# Reading a nanobody interface on an XRE-family regulator

An aspartate sits in a loop between two helices of the target, offering a charged hydrogen-bond acceptor to an approaching binder. The target is an XRE-family transcriptional regulator from Pseudomonadota, possibly a single domain of it, and the binder is a nanobody. All structures and effects on binding here come from computation, not experiment.

Target sequence: MKNKRRSFGKILRQIRVQSGFTQEALGLESGIDRSYISLIERGESSPTLDTILQLCTALDISLSYLAAKYESEMQQE

Starting nanobody: QVQLVESGGGLVQPRGSLRLSCAASGFAVSEAAMSWYRQAPGKEREMVSTILSRNGRTNYSDSVKGRFTISRDNAKNTVYLHMNSLKPEDTAVYYCNARIGTLDPWGQGTQVTVSS

Folding the sequences together gives this model.
Amino acid sequence: MKNKRRSFGKILRQIRVQSGFTQEALGLESGIDRSYISLIERGESSPTLDTILQLCTALDISLSYLAAKYESEMQQE
Amino acid sequence: QVQLVESGGGLVQPRGSLRLSCAASGFAVSEAAMSWYRQAPGKEREMVSTILSRNGRTNYSDSVKGRFTISRDNAKNTVYLHMNSLKPEDTAVYYCNARIGTLDPWGQGTQVTVSS
Repeated sequence: MKNKRRSFGKILRQIRVQSGFTQEALGLESGIDRSYISLIERGESSPTLDTILQLCTALDISLSYLAAKYESEMQQE
Repeated sequence: QVQLVESGGGLVQPRGSLRLSCAASGFAVSEAAMSWYRQAPGKEREMVSTILSRNGRTNYSDSVKGRFTISRDNAKNTVYLHMNSLKPEDTAVYYCNARIGTLDPWGQGTQVTVSS
């Protein structure tokens, strides 16, 4: 559970930074509260599917791209 | 087969301008988030600029804001980085990257050198 949230938070942060967004800018673009984005990235909250889809739209990625990154992160080592 | 090929790098004087090109094949640049990165010797690769497919939003690192402009030409399936007011600290290998489907291919890079 904790490893799964940490892995998701890590890949979300990586994609956000690669896209050139601050947490605040991603929050504005996605409609998701900045503090909630911060919690998700630190692995302290599990986002809903609706939240994930809103983030994907703002980051201009498919759900499948995010899933592939997540699965790769979970399988490191 | 997905490929990205950068071109347009070279030697330029300070305060000069340069246009980099990233020609894509195997996918339409209009359907991908397209990015420029750069890597200077001894430094980590850093994001320079991104153009998003959905709404055409452009994002820039603070170090290049106001000097660089990312754009795309869908007819030529090419993304550009227009670099103005170049500084010696802009010297790096510049890489094109795309996010398309489950893939994030990289080009091989083009060298930009700004004389000191």

Numbering runs sequentially along each chain, without an antibody scheme. Initially, the nanobody's CDR2 loop meets that aspartate, target D60, along with F21 and E29. CDR3 reaches target Y65 and K69, while framework residues cover target Q18 and G20. Every swap is in the nanobody, and each mutant is built from and compared with the running best.

## Around target F21 and D60

Problem: What happens with L to I at position 52 in CDR2 and G to S at position 101 in CDR3?

Solution: The predicted effect is negative, so the starting design stays. L52 touches target F21 and D60, whereas isoleucine, branching nearer the backbone, reaches only D60. S101 adds a backbone hydrogen bond to target S62, which may not make up for leaving the aromatic ring.

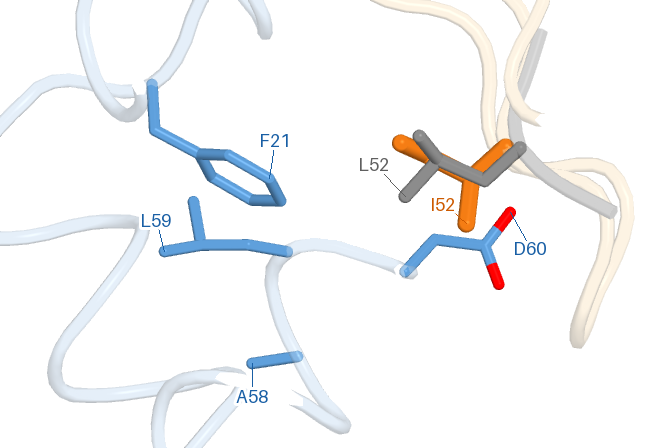
L to I at position 52 near target F21 and D60, with the old side chain gray, the new one orange and target residues blue. These views use one predicted model apiece and draw its polar contacts as dashes; the text counts only contacts that most of the models share.

Problem: How does a mutant fare with T to F at position 50 and L to F at position 52 in CDR2, plus T to S at position 102 in CDR3?

Solution: The predicted effect is positive, making this the running best. F50 trades threonine's hydrogen bond to the target Q18 backbone for packing against Q18 and S19. F52 adds target L59 to leucine's contacts, and position 102 stays against target S64. Binder R99 and G101 gain hydrogen bonds, while N55 loses its bond to target E29. Broader aromatic coverage may help, but no swap is isolated.

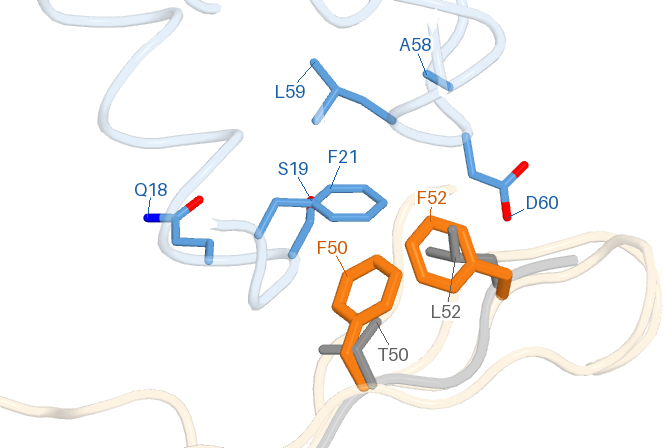
T to F at position 50 and L to F at position 52, near target Q18, S19, F21 and L59.

Problem: What follows from E to S at position 31 and S to G at position 35, both in CDR1?

Solution: A large positive effect is predicted, and both swaps are kept. Neither position holds a lasting target contact, before or after. Elsewhere, binder Y37 and R54 gain hydrogen bonds to the backbone of target Q18 and T57, respectively, and binder M47 meets target G20. Smaller residues may let the nanobody settle differently, but direct contacts do not explain the gain.

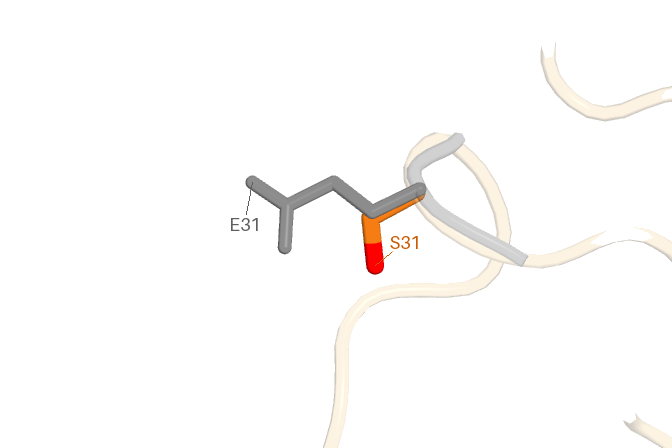
E to S at position 31, with no target residue close enough to draw.

Problem: Within CDR2, what comes of F to D at position 52, S to N at position 53 and N to Q at position 59?

Solution: The predicted effect is strongly negative, and the mutant is discarded. No reliable binding arrangement emerges, so its contacts are unknown. In the running best, F52 lies against target F21 and D60, S53 hydrogen-bonds to D60, and N59 bonds to the target S19 backbone. Placing an aspartate beside D60 could cause repulsion.

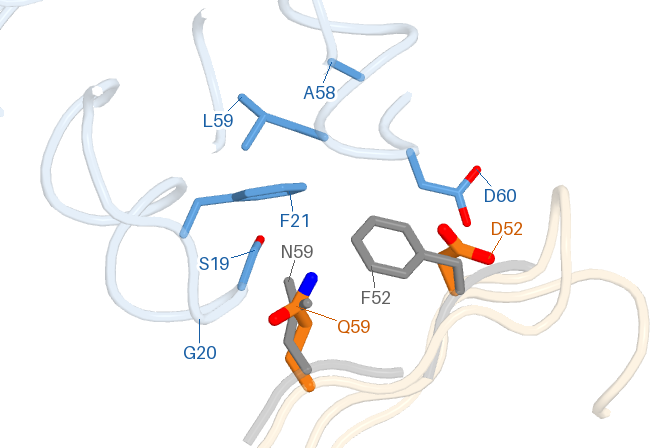
F to D at position 52 and N to Q at position 59, near target S19, F21 and D60.

Problem: What about F to M at position 52 with G to P at position 101?

Solution: This pair has a large negative predicted effect and is dropped. Methionine preserves the contacts with target F21 and D60. Proline meets target S64 and Y65, but glycine's backbone bond to S62 disappears, and binder S102 leaves S64. Proline's rigid ring and missing amide hydrogen may disturb CDR3.

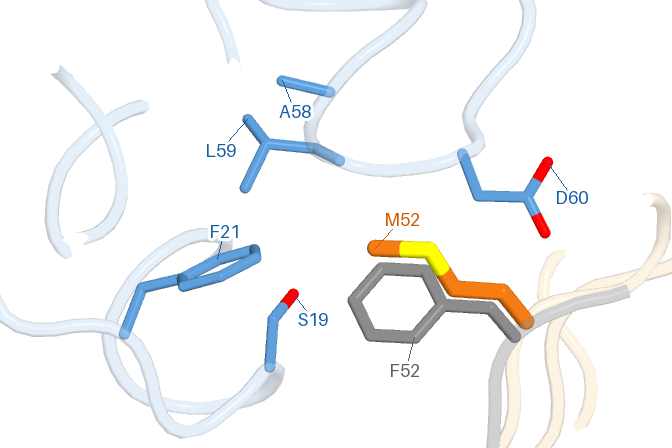
F to M at position 52, near target F21 and D60.

## Along the helix bearing target Y65

Problem: How does F to T at position 50 combine with S to D at position 102?

Solution: The effect is predicted to be negative, leaving the running best in place. T50 adds a hydrogen bond to the target S19 backbone, and D102 touches target S64 as serine does, with no salt bridge for its charge. Binder R54 and R99 lose bonds to the backbone of target T57 and I15, respectively, perhaps outweighing the gains.

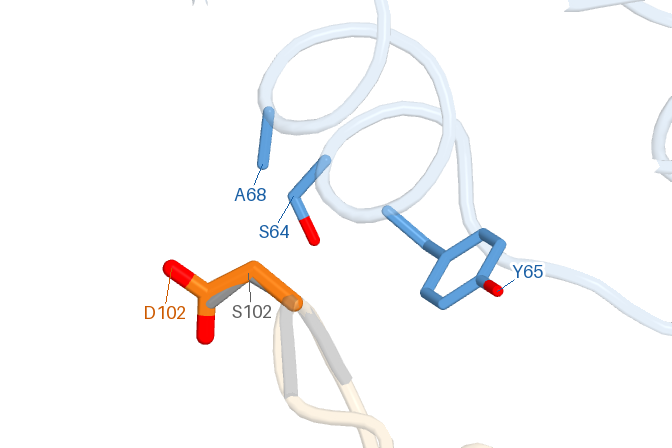
S to D at position 102, near target S64, Y65 and A68.

Problem: In CDR3, what results from S to D at position 102 and D to N at position 104?

Solution: The predicted effect is sharply negative, so neither swap stays. Position 102 still touches target S64. Neutral N104 hydrogen-bonds to target Y65 and K69 but cannot keep aspartate's salt bridge with K69. That charge pairing may matter, although D102 could share the blame.

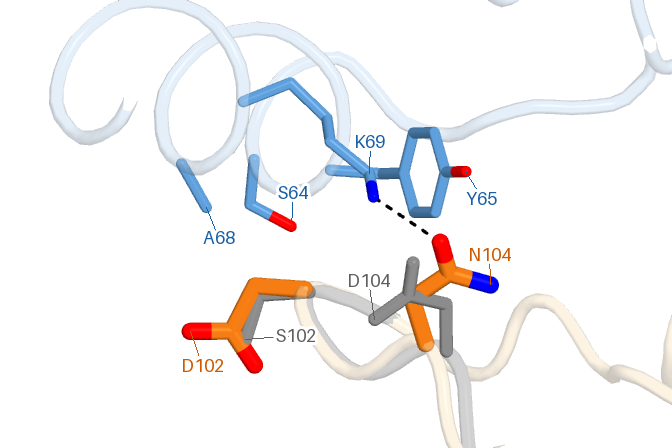
S to D at position 102 and D to N at position 104, near target S64, Y65 and K69.

Problem: What is the effect of S to E at position 31, R to M at position 99 in CDR3 and S to V at position 102?

Solution: The prediction is strongly negative, and the running best holds. R99 hydrogen-bonds to target S19 and the backbone of I15 and L59. Methionine rests against target I15, Q18 and Y65 but forms none of those bonds, a plausible cost. V102 meets target A68 instead of S64, and E31 stays off the interface.

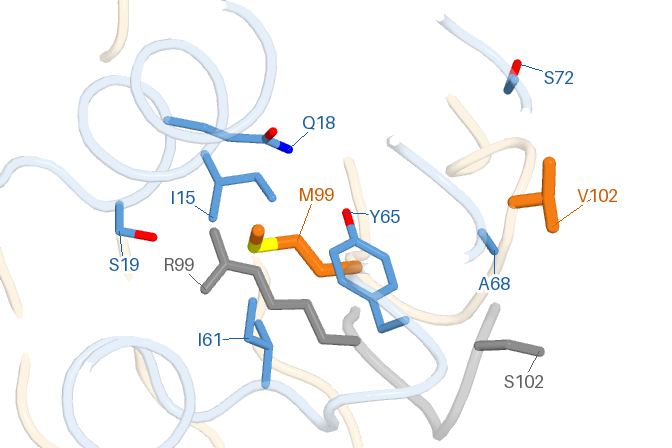
R to M at position 99 and S to V at position 102, near target I15, S19, Y65 and A68.

## Between target E29 and D60

Problem: What do S to N at position 53 and R to I at position 54 do in CDR2?

Solution: Their predicted effect is negative, and they are set aside. N53 keeps the backbone bond to target D60 but loses serine's side-chain bond. I54 also contacts D60, giving up arginine's salt bridge with target E29 and its bond to the T57 backbone. This polar patch probably suits the original donors better.

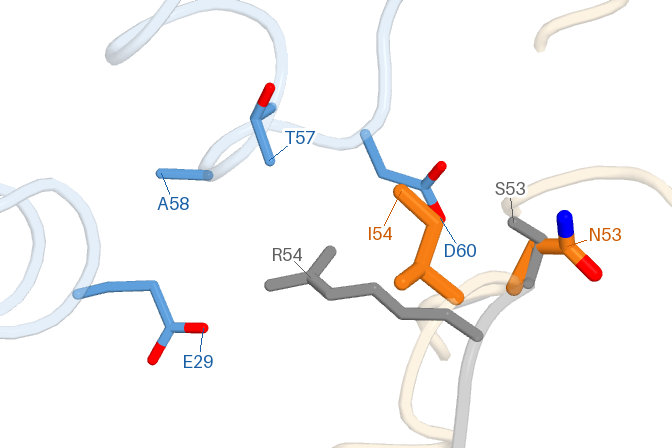
S to N at position 53 and R to I at position 54, near target E29, T57 and D60.

Problem: And S to T at position 53 with N to Q at position 55, also in CDR2?

Solution: Here the predicted effect is positive, giving a new running best. Threonine retains serine's hydrogen bonding to target D60 and adds packing against it, plausibly through its extra methyl group. Binder R54 gains a bond to the target A58 backbone. Position 55 stays clear of the target, though an indirect contribution is possible.

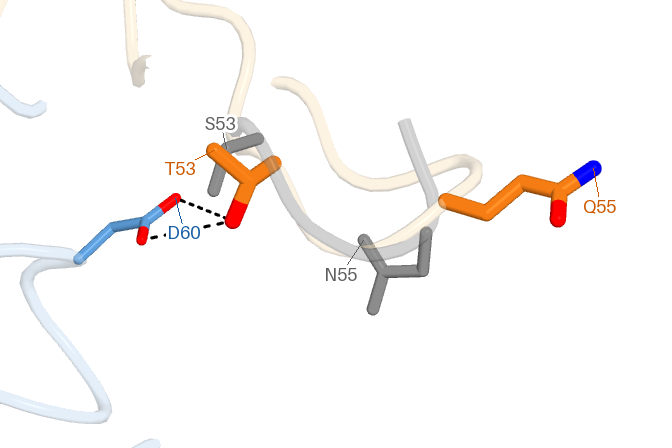
S to T at position 53 and N to Q at position 55, near target D60.

Problem: What happens with F to T at position 50 and F to L at position 52?

Solution: Restoring these starting residues has a negative predicted effect, so the phenylalanines stay. T50 bonds to the target S19 backbone and L52 still touches target F21 and D60, but binder R99 loses its bond to target I15. The rings may fill the space better as a pair.

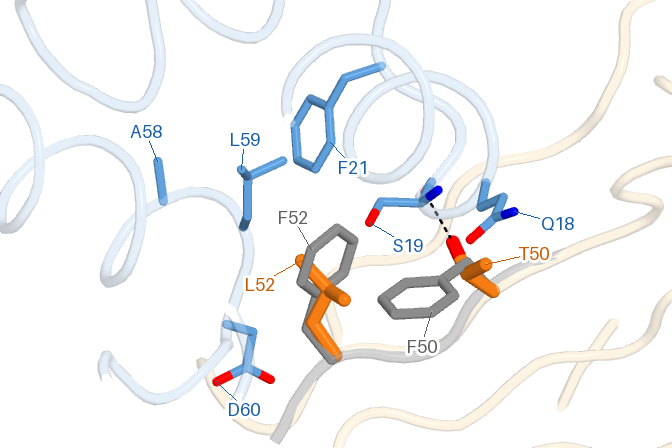
F to T at position 50 and F to L at position 52, near target S19, F21 and D60.

Problem: How does the design respond to R to E at position 54 and G to I at position 101?

Solution: The predicted effect is large and negative, and the mutant is dropped. Glutamate loses arginine's links to target E29, T57 and A58 and only grazes D60, probably repelled by the acidic surroundings. Isoleucine merely brushes target Y65 and forfeits glycine's bond to S62.

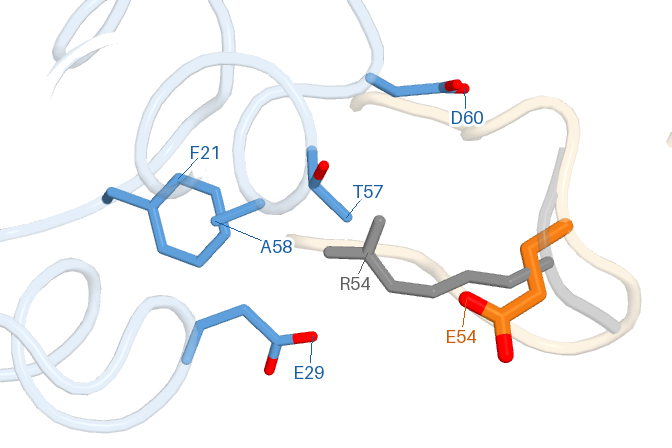
R to E at position 54, near target E29, T57, A58 and D60.

## Beside target S19 and G20

Problem: What comes of F to W at position 50, R to K at position 57 in CDR2 and R to K at position 99?

Solution: A strongly negative effect is predicted, and nothing carries forward. W50 touches target S19 as before. K57 rests against target F21 instead of pairing with E29. K99 stays against target I61 and Y65 but loses arginine's hydrogen bonds, suggesting that charge alone cannot replace the branched guanidinium group.

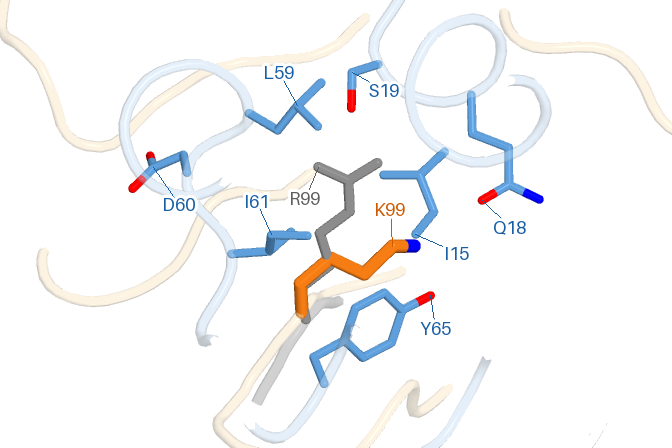
R to K at position 99, near target I15, S19, L59 and Y65.

Problem: What about F to V at position 50 with R to G at position 57?

Solution: The predicted effect is about neutral, and the running best stays. Valine still touches target S19, while glycine abandons the salt bridge with target E29. Binder R99 loses its bond to target I15, and binder F52 reaches S19. The lost contacts appear dispensable here, unless the swaps offset each other.

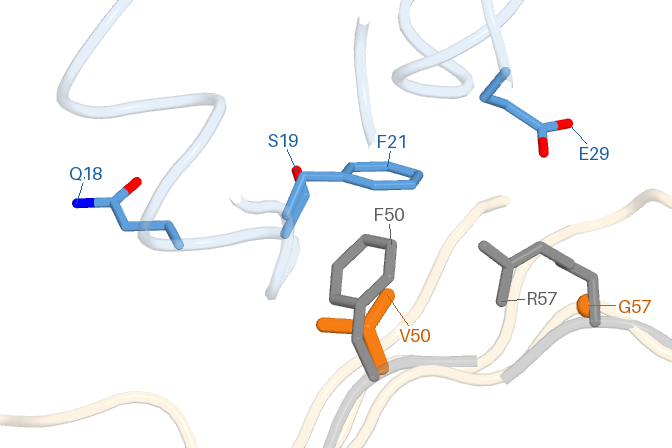
F to V at position 50 and R to G at position 57, near target S19 and E29.

Problem: What if F to V at position 50 comes with N to L at position 59?

Solution: The predicted effect is steeply negative, so both are rejected. V50 behaves as before. Leucine lies against target G20 and F21 but cannot make asparagine's hydrogen bond to the S19 backbone. Since the previous mutant tolerates V50, position 59 is the likelier cause.

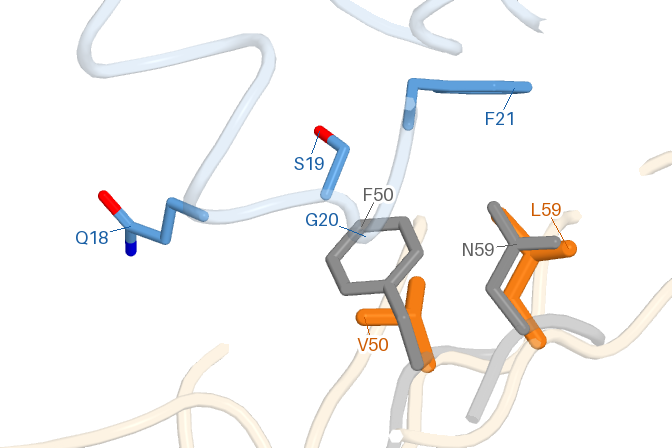
F to V at position 50 and N to L at position 59, near target S19, G20 and F21.

Problem: What follows from F to W at position 52, G to N at position 101 and D to P at position 104?

Solution: Together they have a large negative predicted effect and are not kept. W52 retains target F21 and D60 and adds a bond to the A58 backbone. N101 bonds to target S64 instead of S62. P104 loses target Y65 and K69, and binder R54 loses its bonds to the target backbone. These losses probably outweigh the new bonds.

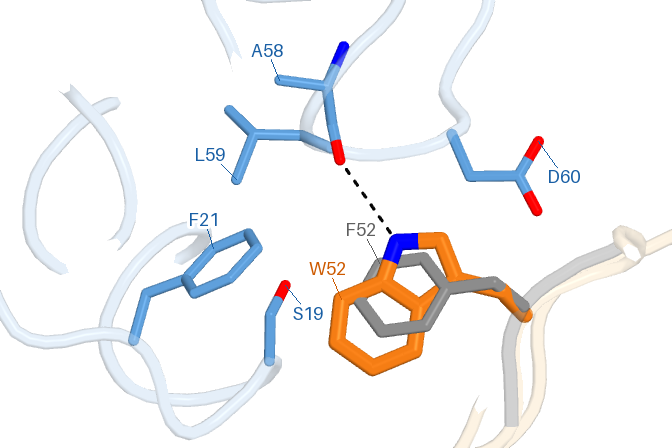
F to W at position 52, near target F21, A58 and D60.

## What this target wants

The best design overall carries S31, G35, F50, F52, T53, Q55 and S102. Its modelled interface is confident, and its predicted binding is far better than the start's.

Final nanobody: QVQLVESGGGLVQPRGSLRLSCAASGFAVSSAAMGWYRQAPGKEREMVSFIFTRQGRTNYSDSVKGRFTISRDNAKNTVYLHMNSLKPEDTAVYYCNARIGSLDPWGQGTQVTVSS

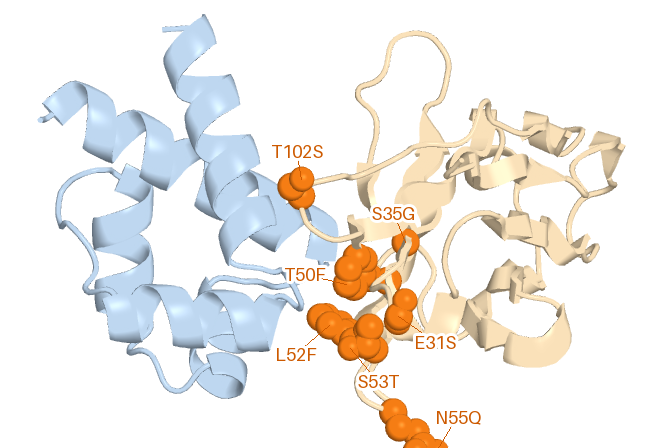
The final complex, with the target pale blue, the binder pale orange and side chains that differ from the start as orange spheres.

Because every mutant combines swaps, single-position preferences are inferences. In CDR2, the predictions favor phenylalanine at 52 against target F21 and D60, threonine at 53 bonding to D60, arginine at 54 for target E29 and nearby backbone, and asparagine at 59 for the target S19 backbone. Phenylalanine suits position 50, although valine can be tolerated, and R57 seems less important.

In CDR3, they favor arginine at 99 as a hydrogen-bond donor, glycine at 101 beside target S62, serine at 102 against target S64, and aspartate at 104 opposite target K69. The small CDR1 pair, S31 and G35, is also favored despite lying off the interface.

The predictions argue against acidic residues near target E29 and D60, larger side chains at binder position 101, and trading the polar partners at binder positions 54, 59, 99 and 104 for nonpolar ones.